Target: acyl carrier protein from Pseudomonadota.

Target sequence: MSTKLESEVISVVESALELKPGQLGAESKAEEIEKWDSLGQLSILVALDKLFDGKIATITDMAEADSMPRILAILRQHALI

Starting binder sequence: QSRAERVVDRIKQLLERRVRRKRERARDPEEQAALLFIYRRGGELLDENPDFFARWGPERLIAFLFGRDLSPARVRRFYRRIEREREEEEQ

Backbone model:
Amino acid sequence: MSTKLESEVISVVESALELKPGQLGAESKAEEIEKWDSLGQLSILVALDKLFDGKIATITDMAEADSMPRILAILRQHALI
Amino acid sequence: QSRAERVVDRIKQLLERRVRRKRERARDPEEQAALLFIYRRGGELLDENPDFFARWGPERLIAFLFGRDLSPARVRRFYRRIEREREEEEQ
Repeated sequence: MSTKLESEVISVVESALELKPGQLGAESKAEEIEKWDSLGQLSILVALDKLFDGKIATITDMAEADSMPRILAILRQHALI
Repeated sequence: QSRAERVVDRIKQLLERRVRRKRERARDPEEQAALLFIYRRGGELLDENPDFFARWGPERLIAFLFGRDLSPARVRRFYRRIEREREEEEQ
């Protein structure tokens, strides 16, 4: 069982999108962020999967999560944060 | 060559065929450029993360990259990103 902080998730997503520290927040949305395109979304999924020990690849809803609130909600639903 | 690398090679072949088919139907140069960008960047992600994509599978990846309608706004975002990367490479 892995327990991670919300701030760790935000940092991982920020890094996966190649954003500078502070450019991503808990309310950020893909439509507001140029680098959060389809390939950026794949990079997020890969990075989150590494953070959560391979558990993200099977969470179908995560592939379509295009905002930080949605990502965090899905992680809470699966007790990962 | 590992099992994951064989799966990645298979996925690249499927991506190449799908990109070629979509480019043949695309009328907009920006859409054509976005499709090439997706192919290039997708291949890089596959090479860097073979175990993830071996678990995820080729059908899910192809559906994710090409299963959504690309809106004009999303096409313009891809195009602007391609142009910016080209400019950065020239510096």

All structures and binding outcomes here are computed predictions, with no affinity measurements behind them.

## Round 1: G42F/R84N

G42F/R84N leaves predicted affinity about where it is. In the binder's helix 2, G42 only grazes target L39, whereas phenylalanine reaches target S38, L39 and L42. However, binder F37, F64 and L65 each give up a contact with that same patch, and R84N removes a helix 5 salt bridge to target E34. Gains and losses may simply cancel. The starting design remains the baseline.

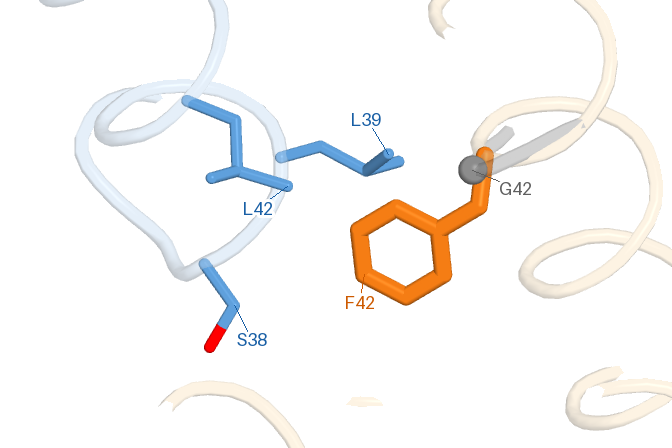
G42F beside target S38, L39 and L42, with the old side chain in gray, the new one in orange and target residues in blue. These views use one predicted model apiece and draw its polar contacts as dashes; the text counts only contacts that most of the models share.

## Round 2: F78L/R80L

F78L/R80L is predicted to be harmless, though no improvement. Both positions lie in the binder's helix 5. F78 has no stable contact, and its replacement just brushes target D37, while R80L gives up a faint touch on target E34. Little seems to be at stake at either position, and the baseline stays.

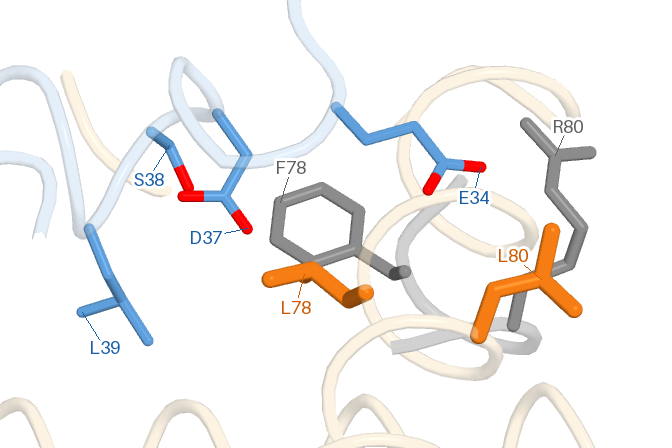
F78L/R80L with target E34, D37, S38 and L39.

## Round 3: F52I/L61M

With F52I/L61M, predicted affinity decreases. Binder F52, in helix 3, lies against target L45, V46, D49 and A57, and binder L61, in helix 4, meets target L42. The variant cannot be placed reliably, so its contacts are unknown. Both replacements stay hydrophobic, which suggests that shape matters on this mostly nonpolar surface, but their effects cannot be separated. Neither is kept.

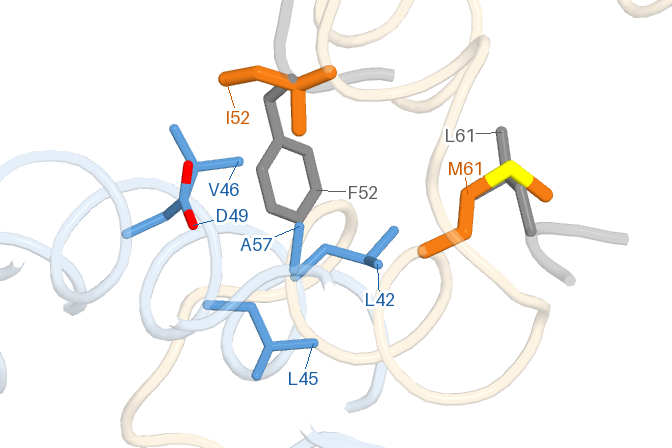
F52I/L61M laid onto the earlier design's pose, with target L42, L45, V46, D49 and A57.

## Round 4: R68M

R68M is predicted to be harmful. Binder R68 sits in the loop after helix 4 and has no lasting contact with the target in this baseline, yet the methionine variant has no dependable binding pose. The contacts do not explain the loss. Arginine stays.

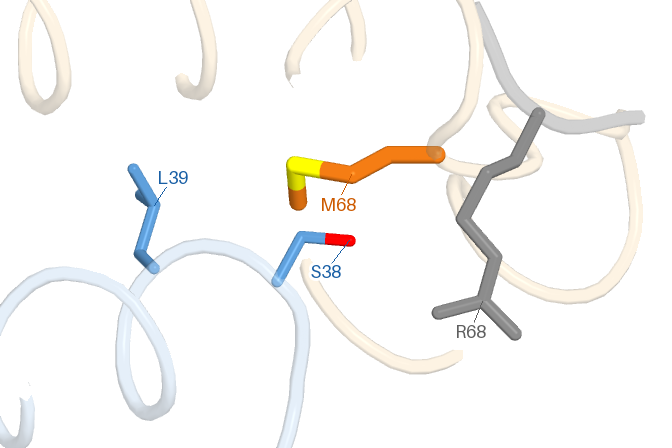
R68M near target S38 and L39.

## Round 5: F52A

Predicted affinity decreases with F52A. The binder's phenylalanine ring spans target L45, V46, D49 and A57, and the model is unsure how the alanine variant docks. A methyl group cannot cover the same area, so lost hydrophobic packing is the likely cause. Because the mutation comes alone, it shows that F52 matters in its own right. The baseline is unchanged.

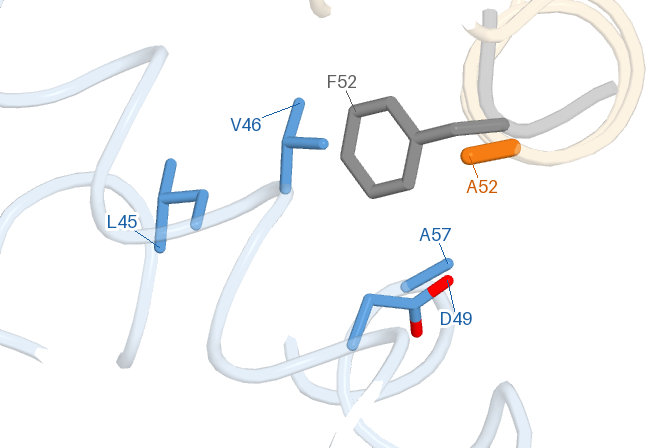
F52A with target L45, V46, D49 and A57.

## Round 6: N49L

N49L is predicted to be harmful. Binder N49, in the loop between helices 2 and 3, rests against target V46 and hydrogen bonds to target K50. Leucine is similar in size but has no amide for that bond, and no trustworthy pose emerges. The loss may reflect the missing polar group or a disturbed turn, since asparagine tolerates backbone angles that leucine disfavors. N49 is retained.

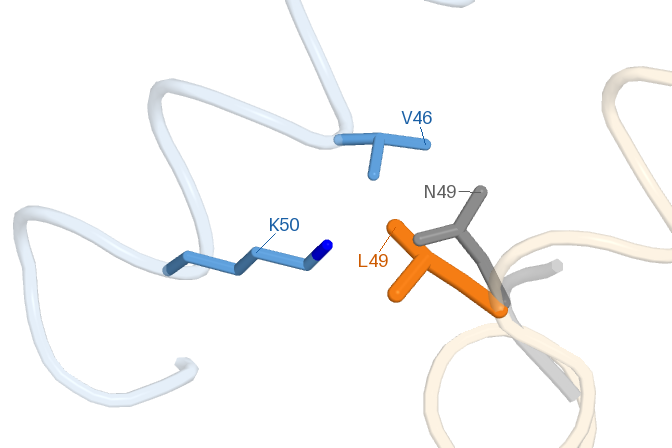
N49L laid onto the earlier design's pose, with target V46 and K50.

## Round 7: F64V

F64V brings a large increase in predicted affinity. In the binder's helix 4, F64 contacts target S38, Q41, L42 and A63. Valine keeps Q41, L42 and A63 but leaves S38, which now forms a hydrogen bond with the backbone of binder L65. The ring was plausibly too bulky here, and a compact hydrophobic side chain may let the helix settle close enough for that bond. F64V enters the baseline.

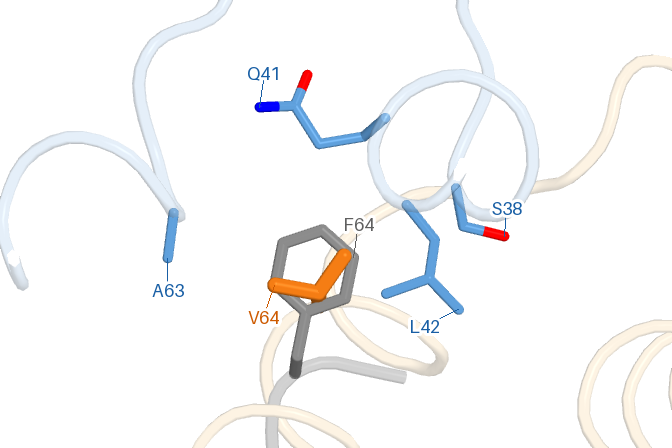
F64V with target S38, Q41, L42 and A63.

## Round 8: V64R/R74K

Predicted affinity decreases sharply with V64R/R74K. Binder V64 fits against target Q41, L42 and A63. Binder R74, in helix 5, now forms a salt bridge with target D37 and a hydrogen bond to the backbone of target K35. The variant's placement is uncertain. A long, charged arginine probably fits poorly where valine outperforms phenylalanine, and lysine lacks the broad guanidinium group that can engage several acceptors at once. Either mutation could be responsible, and both are dropped.

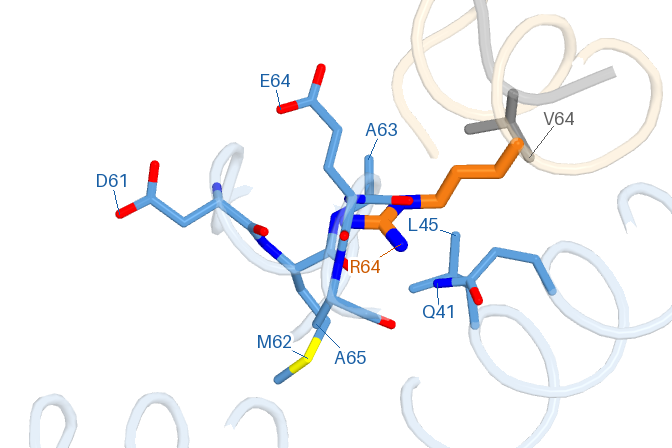
V64R laid onto the earlier design's pose, with target Q41, L45, D61, M62, A63, E64 and A65.

## Round 9: I38K/L45M

I38K/L45M is predicted to be helpful. Both mutations are in the binder's helix 2. I38 has no persistent contact, and lysine only skims target S38. Methionine at binder position 45 keeps the leucine's contact with target L42. Elsewhere, binder R74 gains a contact with target L39, while binder F53 loses one with L42. The flexible methionine may allow some repacking, but these small shifts do not clearly explain the gain or assign it to either mutation. Both join the baseline.

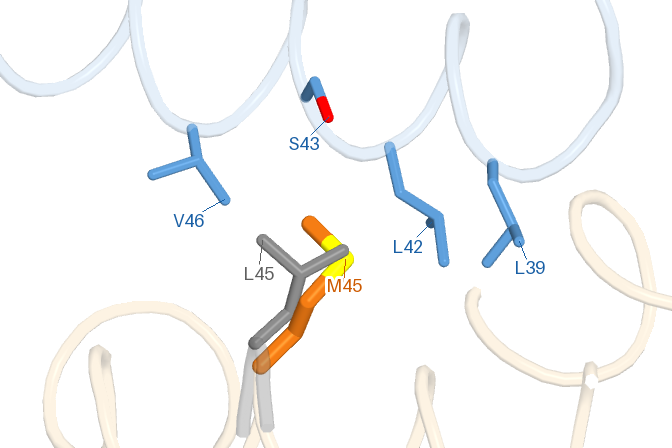
L45M with target L39, L42, S43 and V46.

## Round 10: F37M/F52W

F37M/F52W is predicted to be very harmful. Binder F37, in helix 2, leans on target L39, and binder F52 still covers target L45, V46, D49 and A57. No convincing pose is found for the variant. Methionine removes a flat ring from L39, and tryptophan may be too large for the F52 site. Together with rounds 3 and 5, this suggests a specific fit for phenylalanine at 52, although F37M may share the blame. The baseline stands.

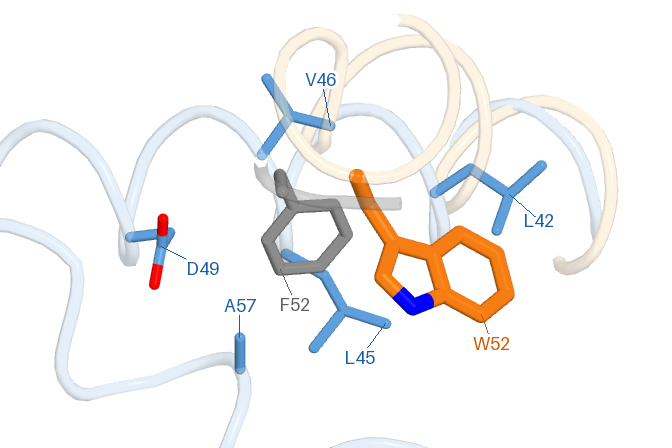
F52W laid onto the earlier design's pose, with target L42, L45, V46, D49 and A57.

## Round 11: R68K/L70K

R68K/L70K causes a large decrease in predicted affinity. In this baseline the binder's loop after helix 4 is well engaged: R68 hydrogen bonds to target S38 and Q41, and L70 sits against target L39. K68 holds no stable contact, and K70 leaves L39 for a glancing touch on target W36. Binder S71 also loses target E34 and D37, and binder R55 loses its bond to the target G54 backbone.

New contacts from binder F78 to target D37 and binder R81 to target E34 do not compensate. A charged side chain is a poor partner for L39, so the loop may be pulled out of place, but neither mutation is isolated. The pair is discarded.

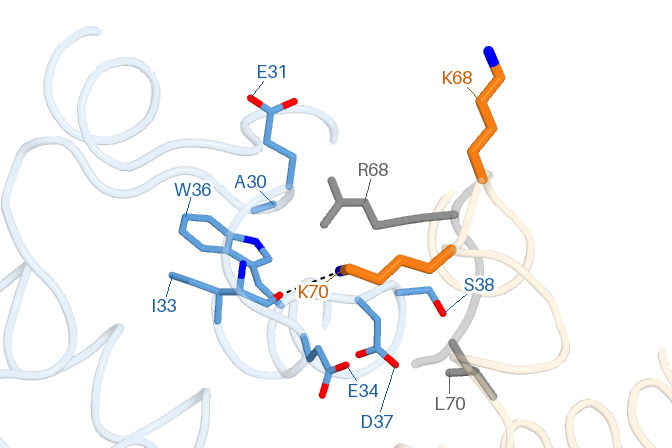
R68K/L70K with target A30, E31, I33, E34, W36, D37 and S38.

## Round 12: W56L/L61F

Predicted affinity increases with W56L/L61F. Binder W56, in helix 3, contacts target L42, L45, A57 and A63, whereas leucine only brushes the alanines. In helix 4, phenylalanine takes over binder L61's contact with target L42. Binder R60 gains a contact with target A63, and binder R68 a hydrogen bond to the target W36 backbone. Moving the aromatic bulk from 56 to 61 may seat the binder better around L42, with the credit belonging to the pair. This variant becomes the baseline.

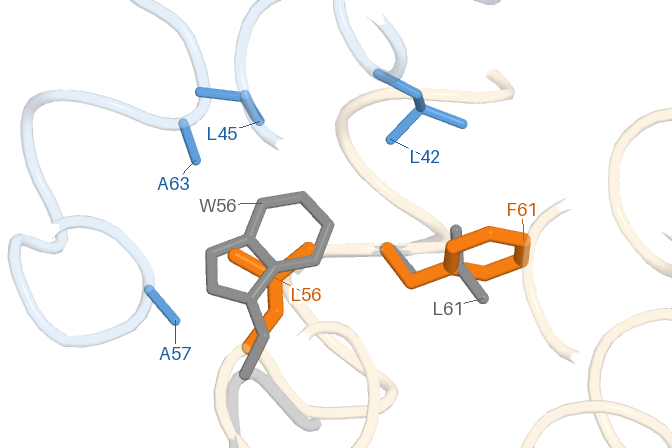
W56L/L61F with target L42, L45, A57 and A63.

## Round 13: R77K

R77K is predicted to be harmless and brings no gain. Binder R77, in helix 5, hydrogen bonds to the target backbone in the starting design, but it is disengaged in the current baseline, as is the lysine. Keeping the charge at a position away from the target would be expected to change little. R77 stays.

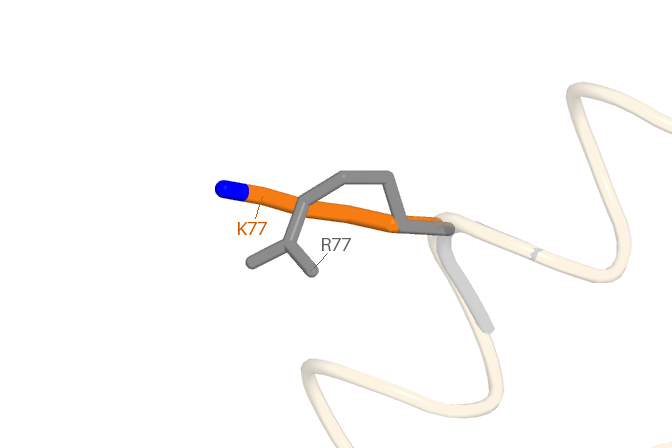
R77K, with no target residue close enough to be drawn.

## Round 14: A63K

A63K makes no real difference to predicted affinity. Binder A63, in helix 4, hardly reaches target E64, while lysine lies along it and forms a salt bridge. Such a pair at the rim may earn little, because both charges are already well solvated and the lysine must give up flexibility. The mutation is not carried forward.

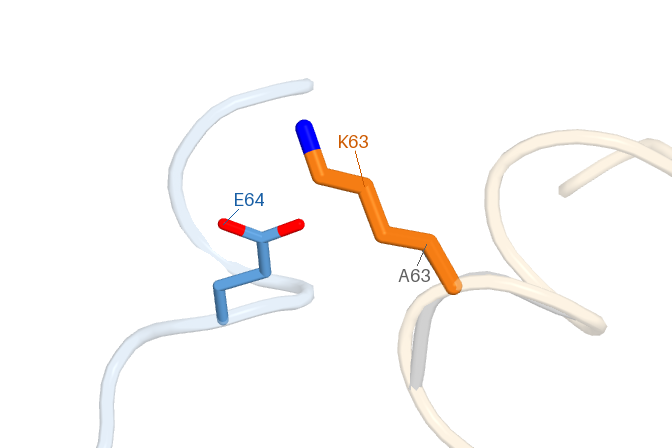
A63K with target E64.

## Round 15: L56N/L70F

L56N/L70F is predicted to be harmful. Binder L56 only grazes target A57 and A63, and asparagine makes fuller contact with A57, including a hydrogen bond to its backbone. In the binder's loop, F70 keeps L70's contact with target L39 and adds target S38. However, binder R68 loses its bond to the target D37 backbone, and binder R74 loses L39. The larger ring may crowd these neighbors, or asparagine may be costly beside a nonpolar patch. The baseline keeps both leucines.

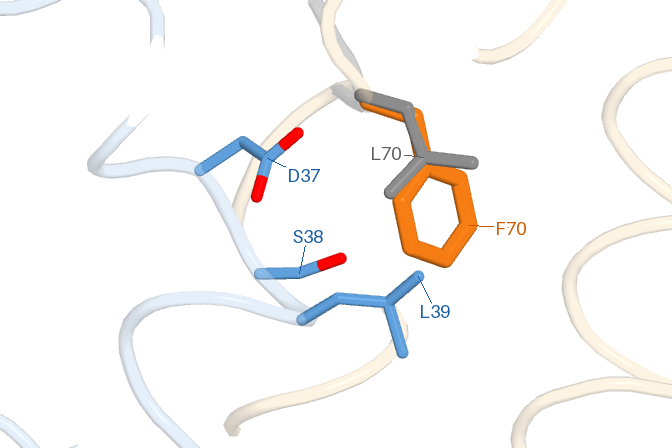
L70F with target D37, S38 and L39.

## Round 16: R68M

On the current baseline, R68M is predicted to be harmless, with no gain. Binder R68 hydrogen bonds to target Q41 and to the backbone of target W36 and D37. Methionine instead lies across target W36, D37, S38 and Q41, so packing may make up for the lost bonds. The same mutation lowers predicted affinity in round 4, which suggests that its effect depends on the surrounding interface. R68 is kept.

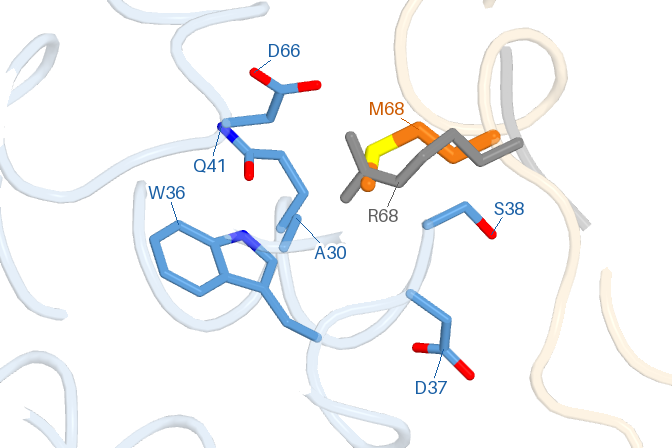
R68M with target A30, W36, D37, S38, Q41 and D66.

## The resulting design

The best design is the round 12 baseline, carrying I38K/L45M/W56L/L61F/F64V. Its predicted affinity is far higher than the starting design's, and its interface is modelled with confidence.

Final binder sequence: QSRAERVVDRIKQLLERRVRRKRERARDPEEQAALLFKYRRGGEMLDENPDFFARLGPERFIAVLFGRDLSPARVRRFYRRIEREREEEEQ

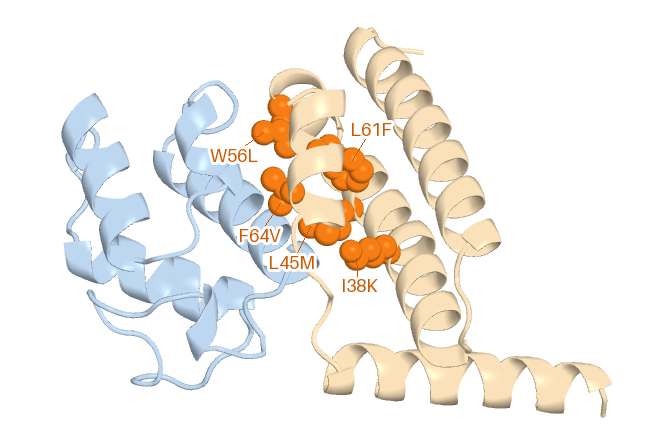
The whole final complex, with the target in pale blue, the binder in pale orange and side chains that differ from the start as orange spheres.

## What this target wants

The predictions favor well-fitted hydrophobic side chains along the target helix bearing L39, L42, L45 and V46. Binder F37, R41, L65 and L70 cover L39, while M45, F61, V64 and L65 surround L42. Binder F52 and F53 meet V46, with F52 extending to L45 and A57. The clearest preferences are phenylalanine at binder position 52 and compact valine at 64. Leucine at 56 with phenylalanine at 61, and lysine at 38 with methionine at 45, are favored as pairs.

Polar contacts border this core. Binder R74 pairs with target D37 and binder R55 with target D49, while the backbones of binder L65 and S71 bond to target S38 and D37. Binder position 49 prefers asparagine to leucine. Position 68 accepts arginine or, in the improved interface, methionine.

The predictions argue against shrinking binder F52 or returning a ring to 64. Enlarging 52, placing a charge at 64 or 70, and enlarging 70 also look risky, though each is tested only alongside another mutation. Extra contacts alone are a poor guide: a rim salt bridge to target E64 brings no predicted benefit, whereas the large single-mutation gain comes from a smaller side chain.